# Substitutions in a minibinder against the CopC loop surface

An arginine, set between a proline and an aspartate in a long loop, was the most distinctive residue of the site studied here. The target was the methionine-rich copper-binding protein CopC from Solirubrobacter, possibly a single domain of it, and the binder was a helical protein of 67 residues. All structures and binding outcomes below are computed predictions, with no measurements behind them.

Target sequence: MRKQVTTALAATAAVSAIVTATAFAHTEVKSTYPSKNQSVSKKLSKVTVTFSGQIRSGTIKVTGPSGTISSGKGGRDPRDVKRIAVPIKSSKKAGTYTAKWTMKAADGHTQSGTFKFKIK

Starting binder sequence: DEEDELKDLINQYIFPVYAKYYSQGLTDEQIADKFAKGFAKKIGDEKKEKRIRRLFLELVKEYFSGQ

Here is the predicted structure of the unmutated complex.
């Protein structure tokens, strides 16, 4: 039992480490909407992050002069396995906003990041 | 205005609800039917069911790419 557990754990750990490192290195932000530092109108209805590879899940929170303007946590688009999005509230002030996102890649590892944009 | 407030309420739930039923193979219309019936009851305003259904379908088009 100790040999079996040790061997399985070592093999699992090695395989997991290799798969994790490789998959993580290839999944990165491809684009955002709004683009970094883009100025968009108050008609903005969603914020998105598109990744280079397939993801399992993610969230986006958008904050700025009006407080939190994201509605709910958003999620992965079930029709586009590389994209997360969040709805944006109809009422908001002009100013600089920060989007903070989280993502779980296909291999199960998580990433997070931020970007800024402006609402005019 | 009243529609913007209703959209903001729908938007709090649209992602998890849509993802759930879409994964079960339901059409957008079937999902909208289920959402609108349940949500109108949840907010205590069943007379808004048809409006909730219409707004849900508009928001699905806005948020979930097939375009």
């Amino acid at each position: 039992m100790r040999k079996q557990v040790t061997t399985a754990l070592a093999a699992t750990a090695a395989v997991s480490a290799i798969v994790t490192a490789t998959a993580f290195a290839h999944t990165e932000v491809k684009s955002t909407y709004p683009s970094k530092n883009q100025s968009v109108s108050k008609k903005l209805s969603k914020v998105t992050v598109t990744f280079s590879g397939q993801i399992r899940s993610g969230t986006i929170k958008v904050t700025g002069p009006s407080g939190t303007i994201s509605s709910g946590k958003g999620g992965r688009d079930p029709r586009d396995v590389k994209r997360i999005a969040v709805p944006i509230k109809s009422s908001k002030k002009a100013g600089t906003y920060t989007a903070k996102w989280t993502m779980k890649a296909a291999d199960g590892h998580t990433q997070s990041g931020t970007f800024k944009f402006k609402i005019k | 205005d009243e529609e913007d407030e209703l959209k903001d309420l729908i938007n709090q739930y649209i992602f998890p609800v849509y993802a759930k039923y879409y994964s079960q193979g339901l059409t957008d219309e079937q999902i909208a039917d289920k959402f609108a019936k349940g949500f109108a009851k949840k907010i205590g305003d069943e007379k808004k069911e048809k409006r909730i259904r219409r707004l849900f379908l508009e928001l699905v088009k806005e948020y979930f790419s097939g375009q």

In the starting model, that arginine, target R79, met binder Y18, Y22 and D28. Binder helix 1 ran from target S90 and K89 across P87, A85, G74 and G75 to P78. The end of helix 3 lay by target S45, K46 and P87, and the following binder loop reached target D77 and P78. Each trial made one substitution in the parent, meaning the best design up to that point.

## The binder's terminal loop and helix 1

In trial 1, the binder bearing F64S was predicted to stick to the target far worse than the parent. F64, in the loop after helix 3, had rested against target D77 and P78. With serine there, the complex could not be modelled reliably, so its contacts were unknown. A small polar side chain probably could not replace a ring lying on proline.

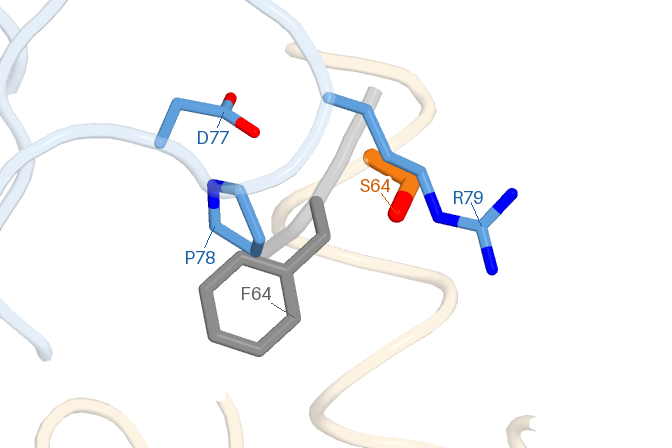
F64S near target D77, P78 and R79, with the old side chain in gray, the new one in orange and target residues in blue. Each close-up shows one of several predicted models, with close polar atoms joined by dashes; the description keeps to bonds found in a majority of the models.

Under Q12T, in trial 2, predicted affinity went up. Both glutamine and threonine at this helix 1 position only grazed target S71 and G72, so the local contacts did not explain the gain. Farther away, the backbone of binder F64 acquired a hydrogen bond to target R79, which may reflect a small shift in how the binder sat. Q12T was carried forward.

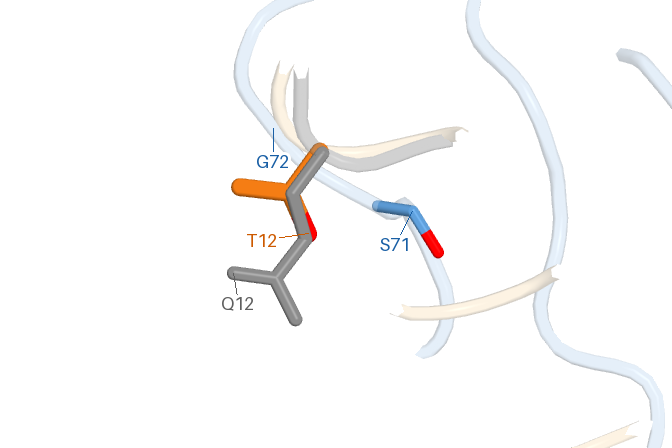
Q12T near target S71 and G72.

Introducing D4Y in trial 3 gave looser predicted binding. Near the start of helix 1, aspartate and tyrosine both lay against target S90. The ring found no additional partner, and the lost negative charge may have been useful near target K89, although the contacts did not establish a cause.

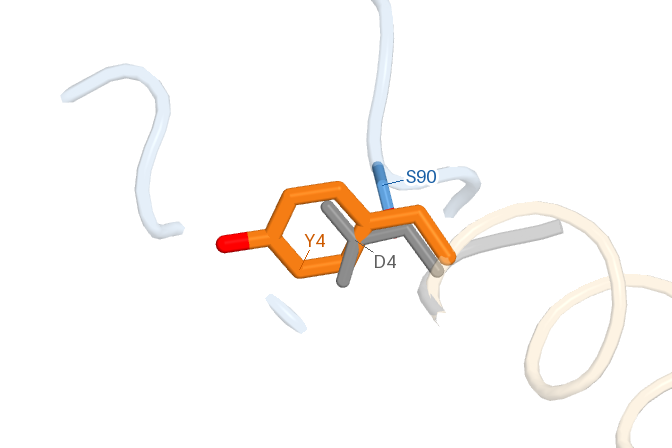
D4Y near target S90.

With F15L, in trial 4, the binder's modelled hold loosened greatly. F15, in helix 1, had covered target G74, G75, A85 and P87, whereas leucine reached only the glycines. Binder F64 also exchanged its backbone hydrogen bond to target R79 for packing against it. Glycines leave the backbone exposed, and a flat ring seemed better suited to bridging from there to the alanine and proline.

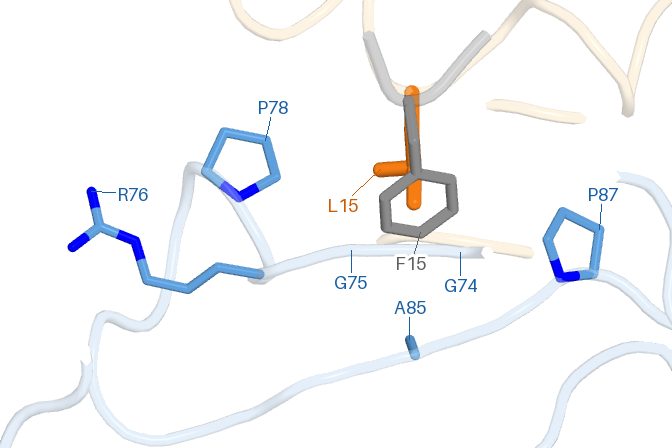
F15L near target G74, G75, R76, P78, A85 and P87.

The F15V binder of trial 5 was expected to adhere far less well than the parent. No dependable placement on the target emerged. Valine is shorter than leucine and branches close to the backbone, so it presumably covered even less of the patch that phenylalanine had spanned.

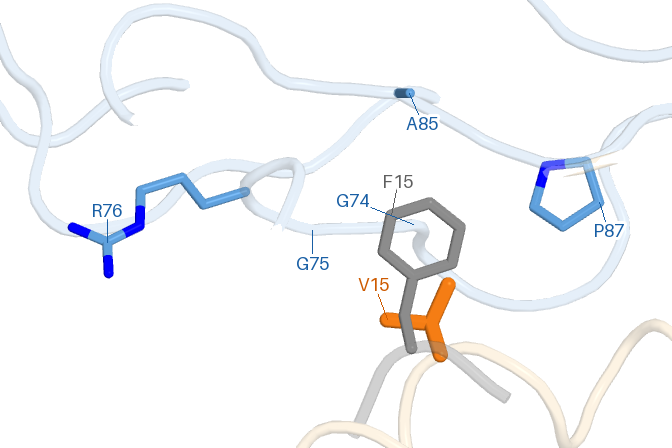
F15V near target G74, G75, R76, A85 and P87.

## Aromatic positions beside the target loop

Under F64W, in trial 6, computed affinity fell sharply. Tryptophan kept the parent's contact with target P78 and its backbone hydrogen bond to R79, while adding a hydrogen bond to D77 and packing against R79. Binder A19 now touched target P78, and the backbone hydrogen bond to target K46 passed from binder E62 to Y63. The added contacts did not account for the loss. Taken with F64S, the result suggested a space that fitted phenylalanine closely.

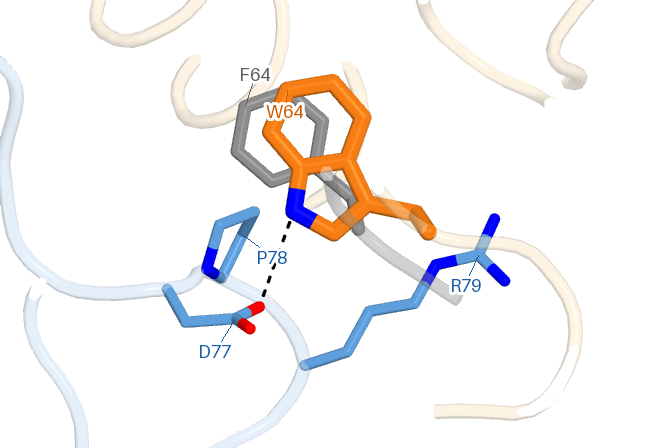
F64W near target D77, P78 and R79.

When F15W was introduced in trial 7, predicted binding became much looser. Tryptophan retained target G74, G75, A85 and P87 and formed hydrogen bonds to the backbone of G75 and R76. The bond to target K46 again moved from binder E62 to Y63, and binder F64 came against target R79. The larger ring may have pushed its surroundings out of their preferred arrangement, since coverage of the patch was evidently not enough.

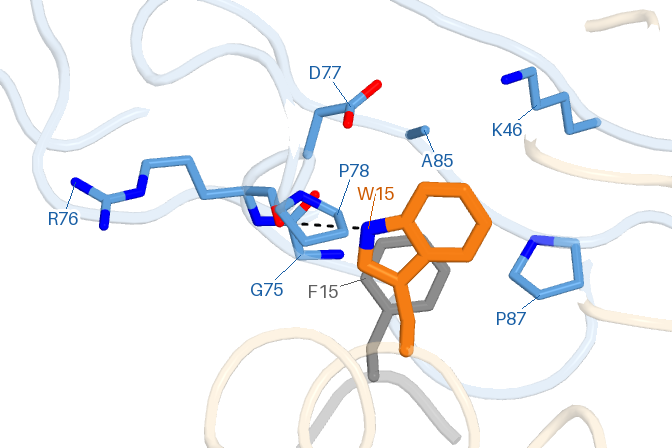
F15W near target K46, G75, R76, D77, P78, A85 and P87.

## The end of helix 3

With E62S, in trial 8, the predicted grip on the target weakened greatly. Binder E62 had made a hydrogen bond to target S45 and a backbone hydrogen bond to K46, but serine only brushed these residues. Binder D8 also lost its bond to the backbone of target S90. Glutamate's reach, and perhaps its negative charge near the lysine, appeared to help seat this end of the helix.

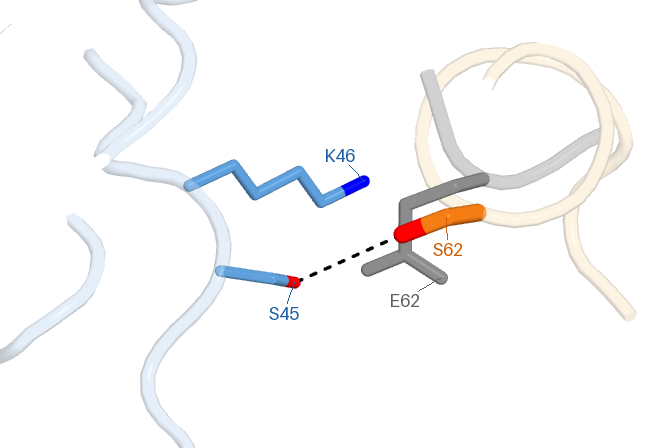
E62S near target S45 and K46.

In trial 9, the binder carrying Y63N was predicted to stick better than the parent. Tyrosine had leaned on target K46 and P87, while asparagine touched only P87. The hydrogen bonds from binder E62 to target S45 and from the binder F64 backbone to target R79 also disappeared, so neither was required for a favorable prediction. Removing a bulky ring may have eased the fit, though the lost contacts themselves offered no explanation. The parent became Q12T/Y63N.

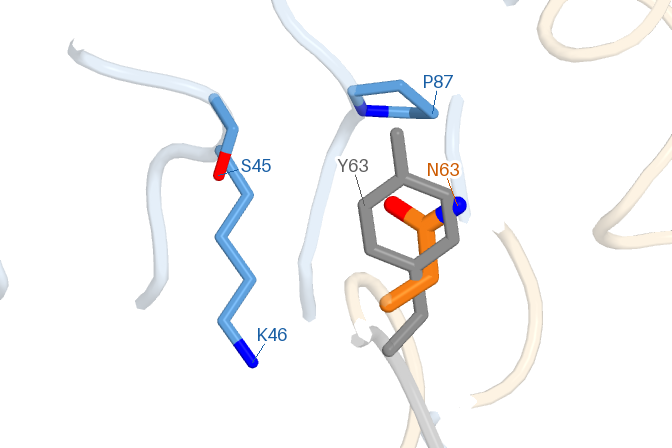
Y63N near target S45, K46 and P87.

## The target-facing side of helix 1

Under F15W, tested on this new parent in trial 10, predicted affinity dropped steeply. F15 now touched target R76 as well as G74, G75, A85 and P87. Tryptophan kept all of these and added D77, while binder D8 gained a hydrogen bond to target S90 and the binder N63 backbone gained one to target K46. As before, wider contact did not help, consistent with a ring too large for the position.

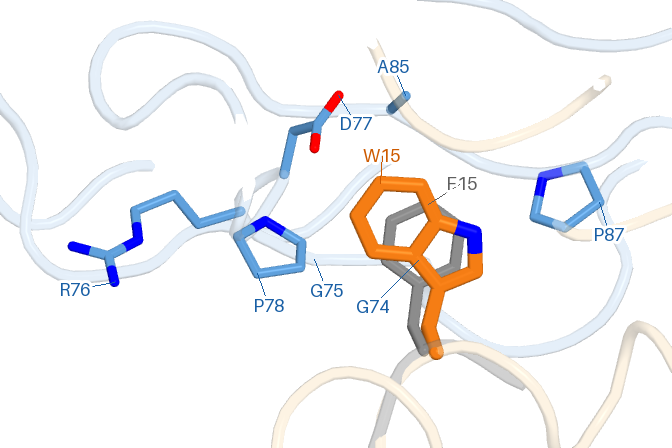
F15W near target G74, G75, R76, D77, P78, A85 and P87.

Introducing Y18R in trial 11 produced far weaker modelled binding. Binder Y18 had lain against target P78 and hydrogen-bonded to R79. Arginine formed a salt bridge with target D77, but it also placed a positive charge close to R79. The salt bridge from binder D28 to R79 was lost, as was the contact of binder F64 with P78. Repulsion and the missing ring probably outweighed the new charge pair.

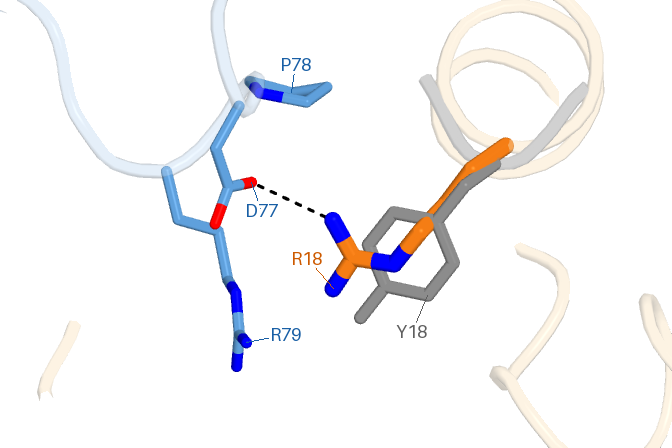
Y18R near target D77, P78 and R79.

With T12M, in trial 12, the predicted hold was essentially unchanged. Methionine settled against target S71, where threonine had only skimmed S71 and G72. Closer contact at this edge of the site apparently offered little, and the parent kept T12. Because methionine is long, the earlier gain over glutamine was unlikely to be a simple matter of shortening the side chain.

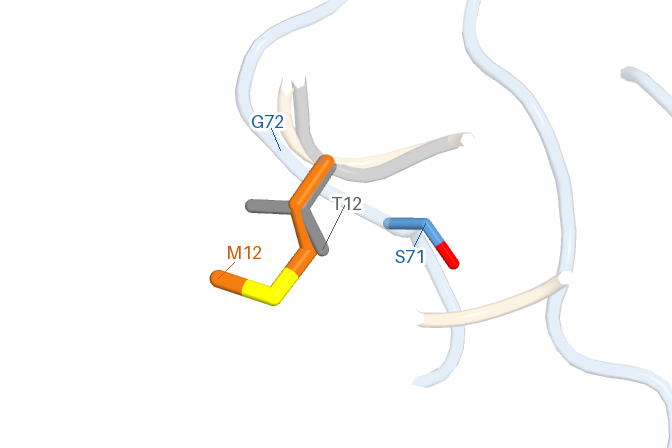
T12M near target S71 and G72.

The binder bearing F15L, in trial 13, was computed to stick far worse than the Q12T/Y63N parent. Leucine kept target G74 and G75 and touched P78, but gave up R76, A85 and P87. Binder D8 gained a hydrogen bond to target S90. On both parents, leucine thus failed to reach the strand residues A85 and P87, a plausible source of the loss.

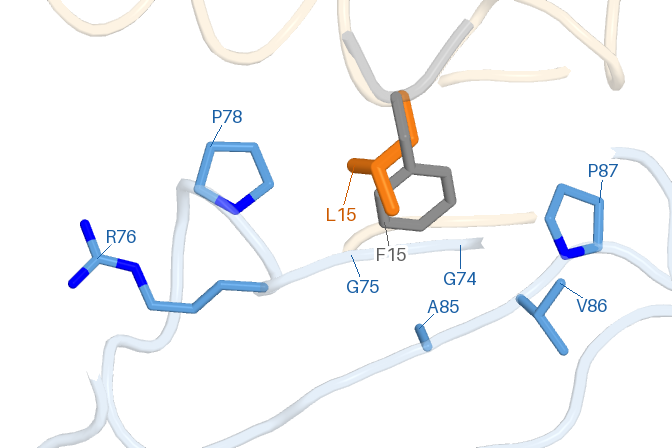
F15L near target G74, G75, R76, P78, A85, V86 and P87.

Under I14F, in trial 14, expected affinity declined greatly. Binder I14 had only a marginal contact with target P87, and phenylalanine had no persistent contact at all. New interactions appeared elsewhere, from binder D8 to target S90, F64 to target R79 and the S65 backbone to target K46. These did not explain the decline, which may instead have arisen from poorer packing within the binder.

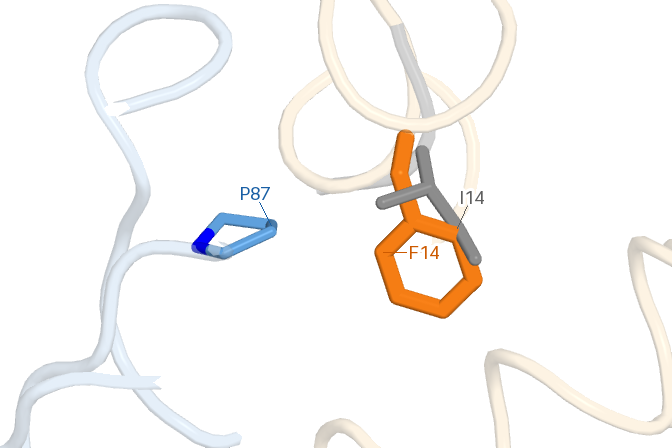
I14F near target P87.

When Y18W was introduced in trial 15, the prediction was for much looser binding. Tryptophan lay against target P78 and R79 but lacked tyrosine's hydrogen bond to R79, and the binder S65 backbone bonded to that arginine. Together with Y18R, this suggested that the position needed both a ring for the proline and a hydroxyl able to accept a hydrogen bond from the arginine.

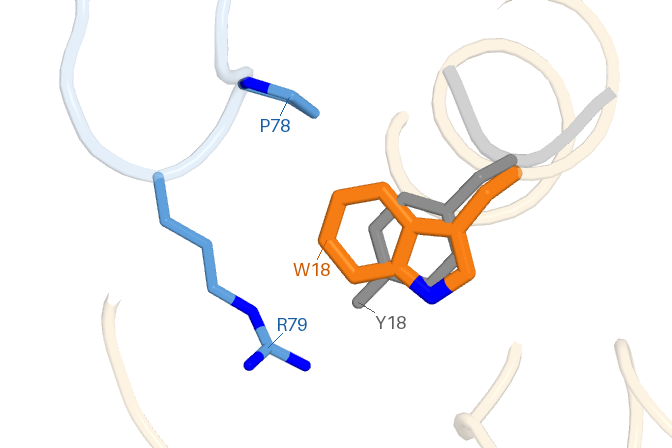
Y18W near target P78 and R79.

With N11D, in trial 16, the modelled hold loosened. Asparagine and aspartate both sat against target P87, and binder D8 gained a hydrogen bond to target S90. The two side chains are almost the same shape, so the likely cost was placing a charge against a nonpolar ring with no positive partner.

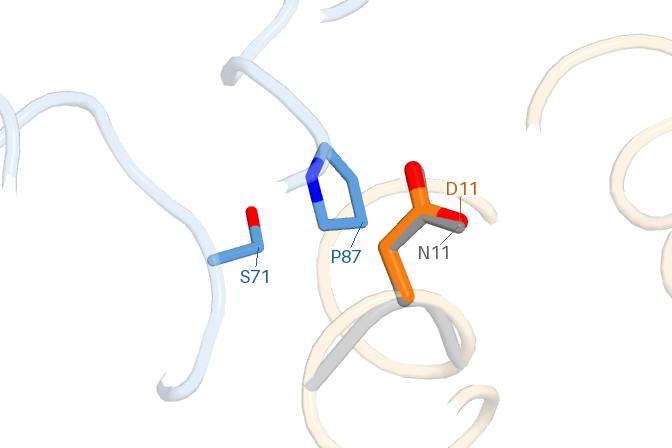
N11D near target S71 and P87.

## Helix 2 and target R79

In trial 17, the D28E binder was predicted to stick less well than the parent. Glutamate preserved the salt bridge to target R79, and the binder S65 backbone gained a hydrogen bond to it. However, binder Y18 lost its bond to R79, and binder Y22 no longer touched target P78 or R79. The longer acid probably held the arginine in a position that suited the tyrosines less well.

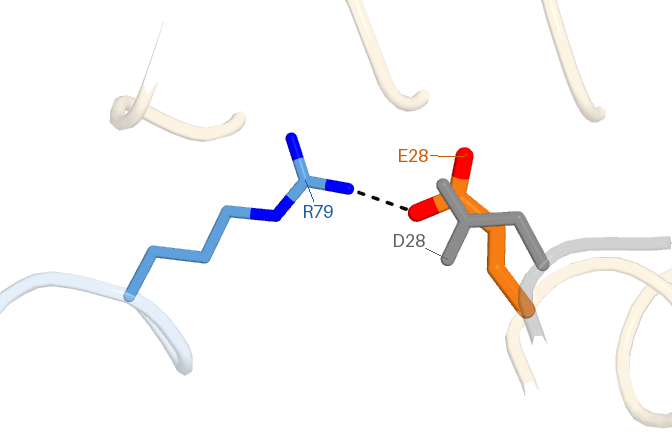
D28E near target R79.

Under D28Y, in trial 18, predicted affinity went down a long way. Tyrosine replaced the salt bridge with a hydrogen bond and packing against target R79. The same Y18 and Y22 contacts were lost as with glutamate, while binder D8 gained a bond to target S90. The greater penalty was consistent with losing the charge pair as well as the arrangement around it.

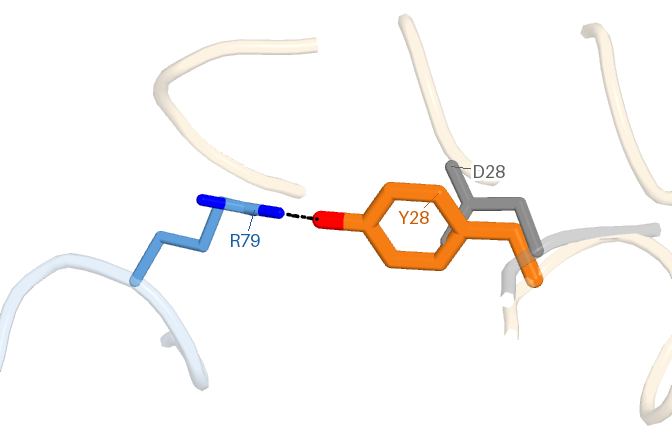
D28Y near target R79.

## The complex as a whole

The best design overall was Q12T/Y63N. It was predicted to bind far better than the starting design, and its interface was modelled with confidence.

Final binder sequence: DEEDELKDLINTYIFPVYAKYYSQGLTDEQIADKFAKGFAKKIGDEKKEKRIRRLFLELVKENFSGQ

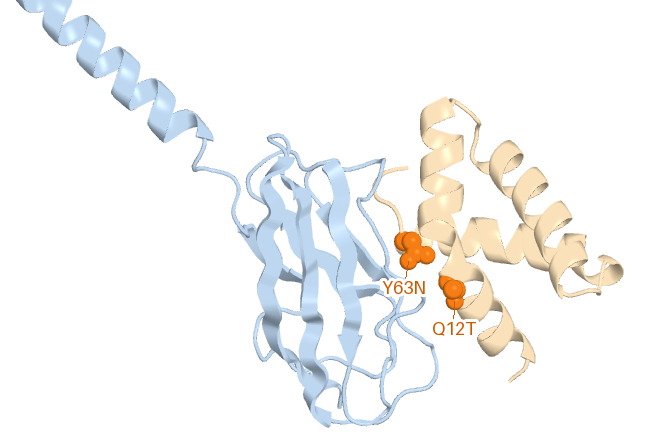
The final complex, with the target in pale blue, the binder in pale orange and the side chains that differ from the start as orange spheres.

## What the target wants from a binder

The predictions favored phenylalanine at binder position 15, spanning target G74, G75, R76, A85 and P87, and at position 64, against target D77 and P78. At both positions, smaller side chains and tryptophan were strongly disfavored.

Around target R79, they favored tyrosine at binder position 18 and a short acid, aspartate, at 28. Binder Y22 and S65 also contacted this loop, although neither was varied. A positive charge beside R79 should be avoided, as should longer side chains at 28 that disturb the tyrosine contacts.

Toward the edges, the models preferred glutamate to serine at binder position 62, near target K46, and aspartate to tyrosine at 4, near target S90. Beside target P87, neutral asparagine was preferred to aspartate at 11 and to tyrosine at 63, and isoleucine to phenylalanine at 14. Position 12 accepted threonine or methionine. Throughout, added bulk and extra contacts were poor guides to predicted affinity, which appeared to depend more on a close match of size and charge.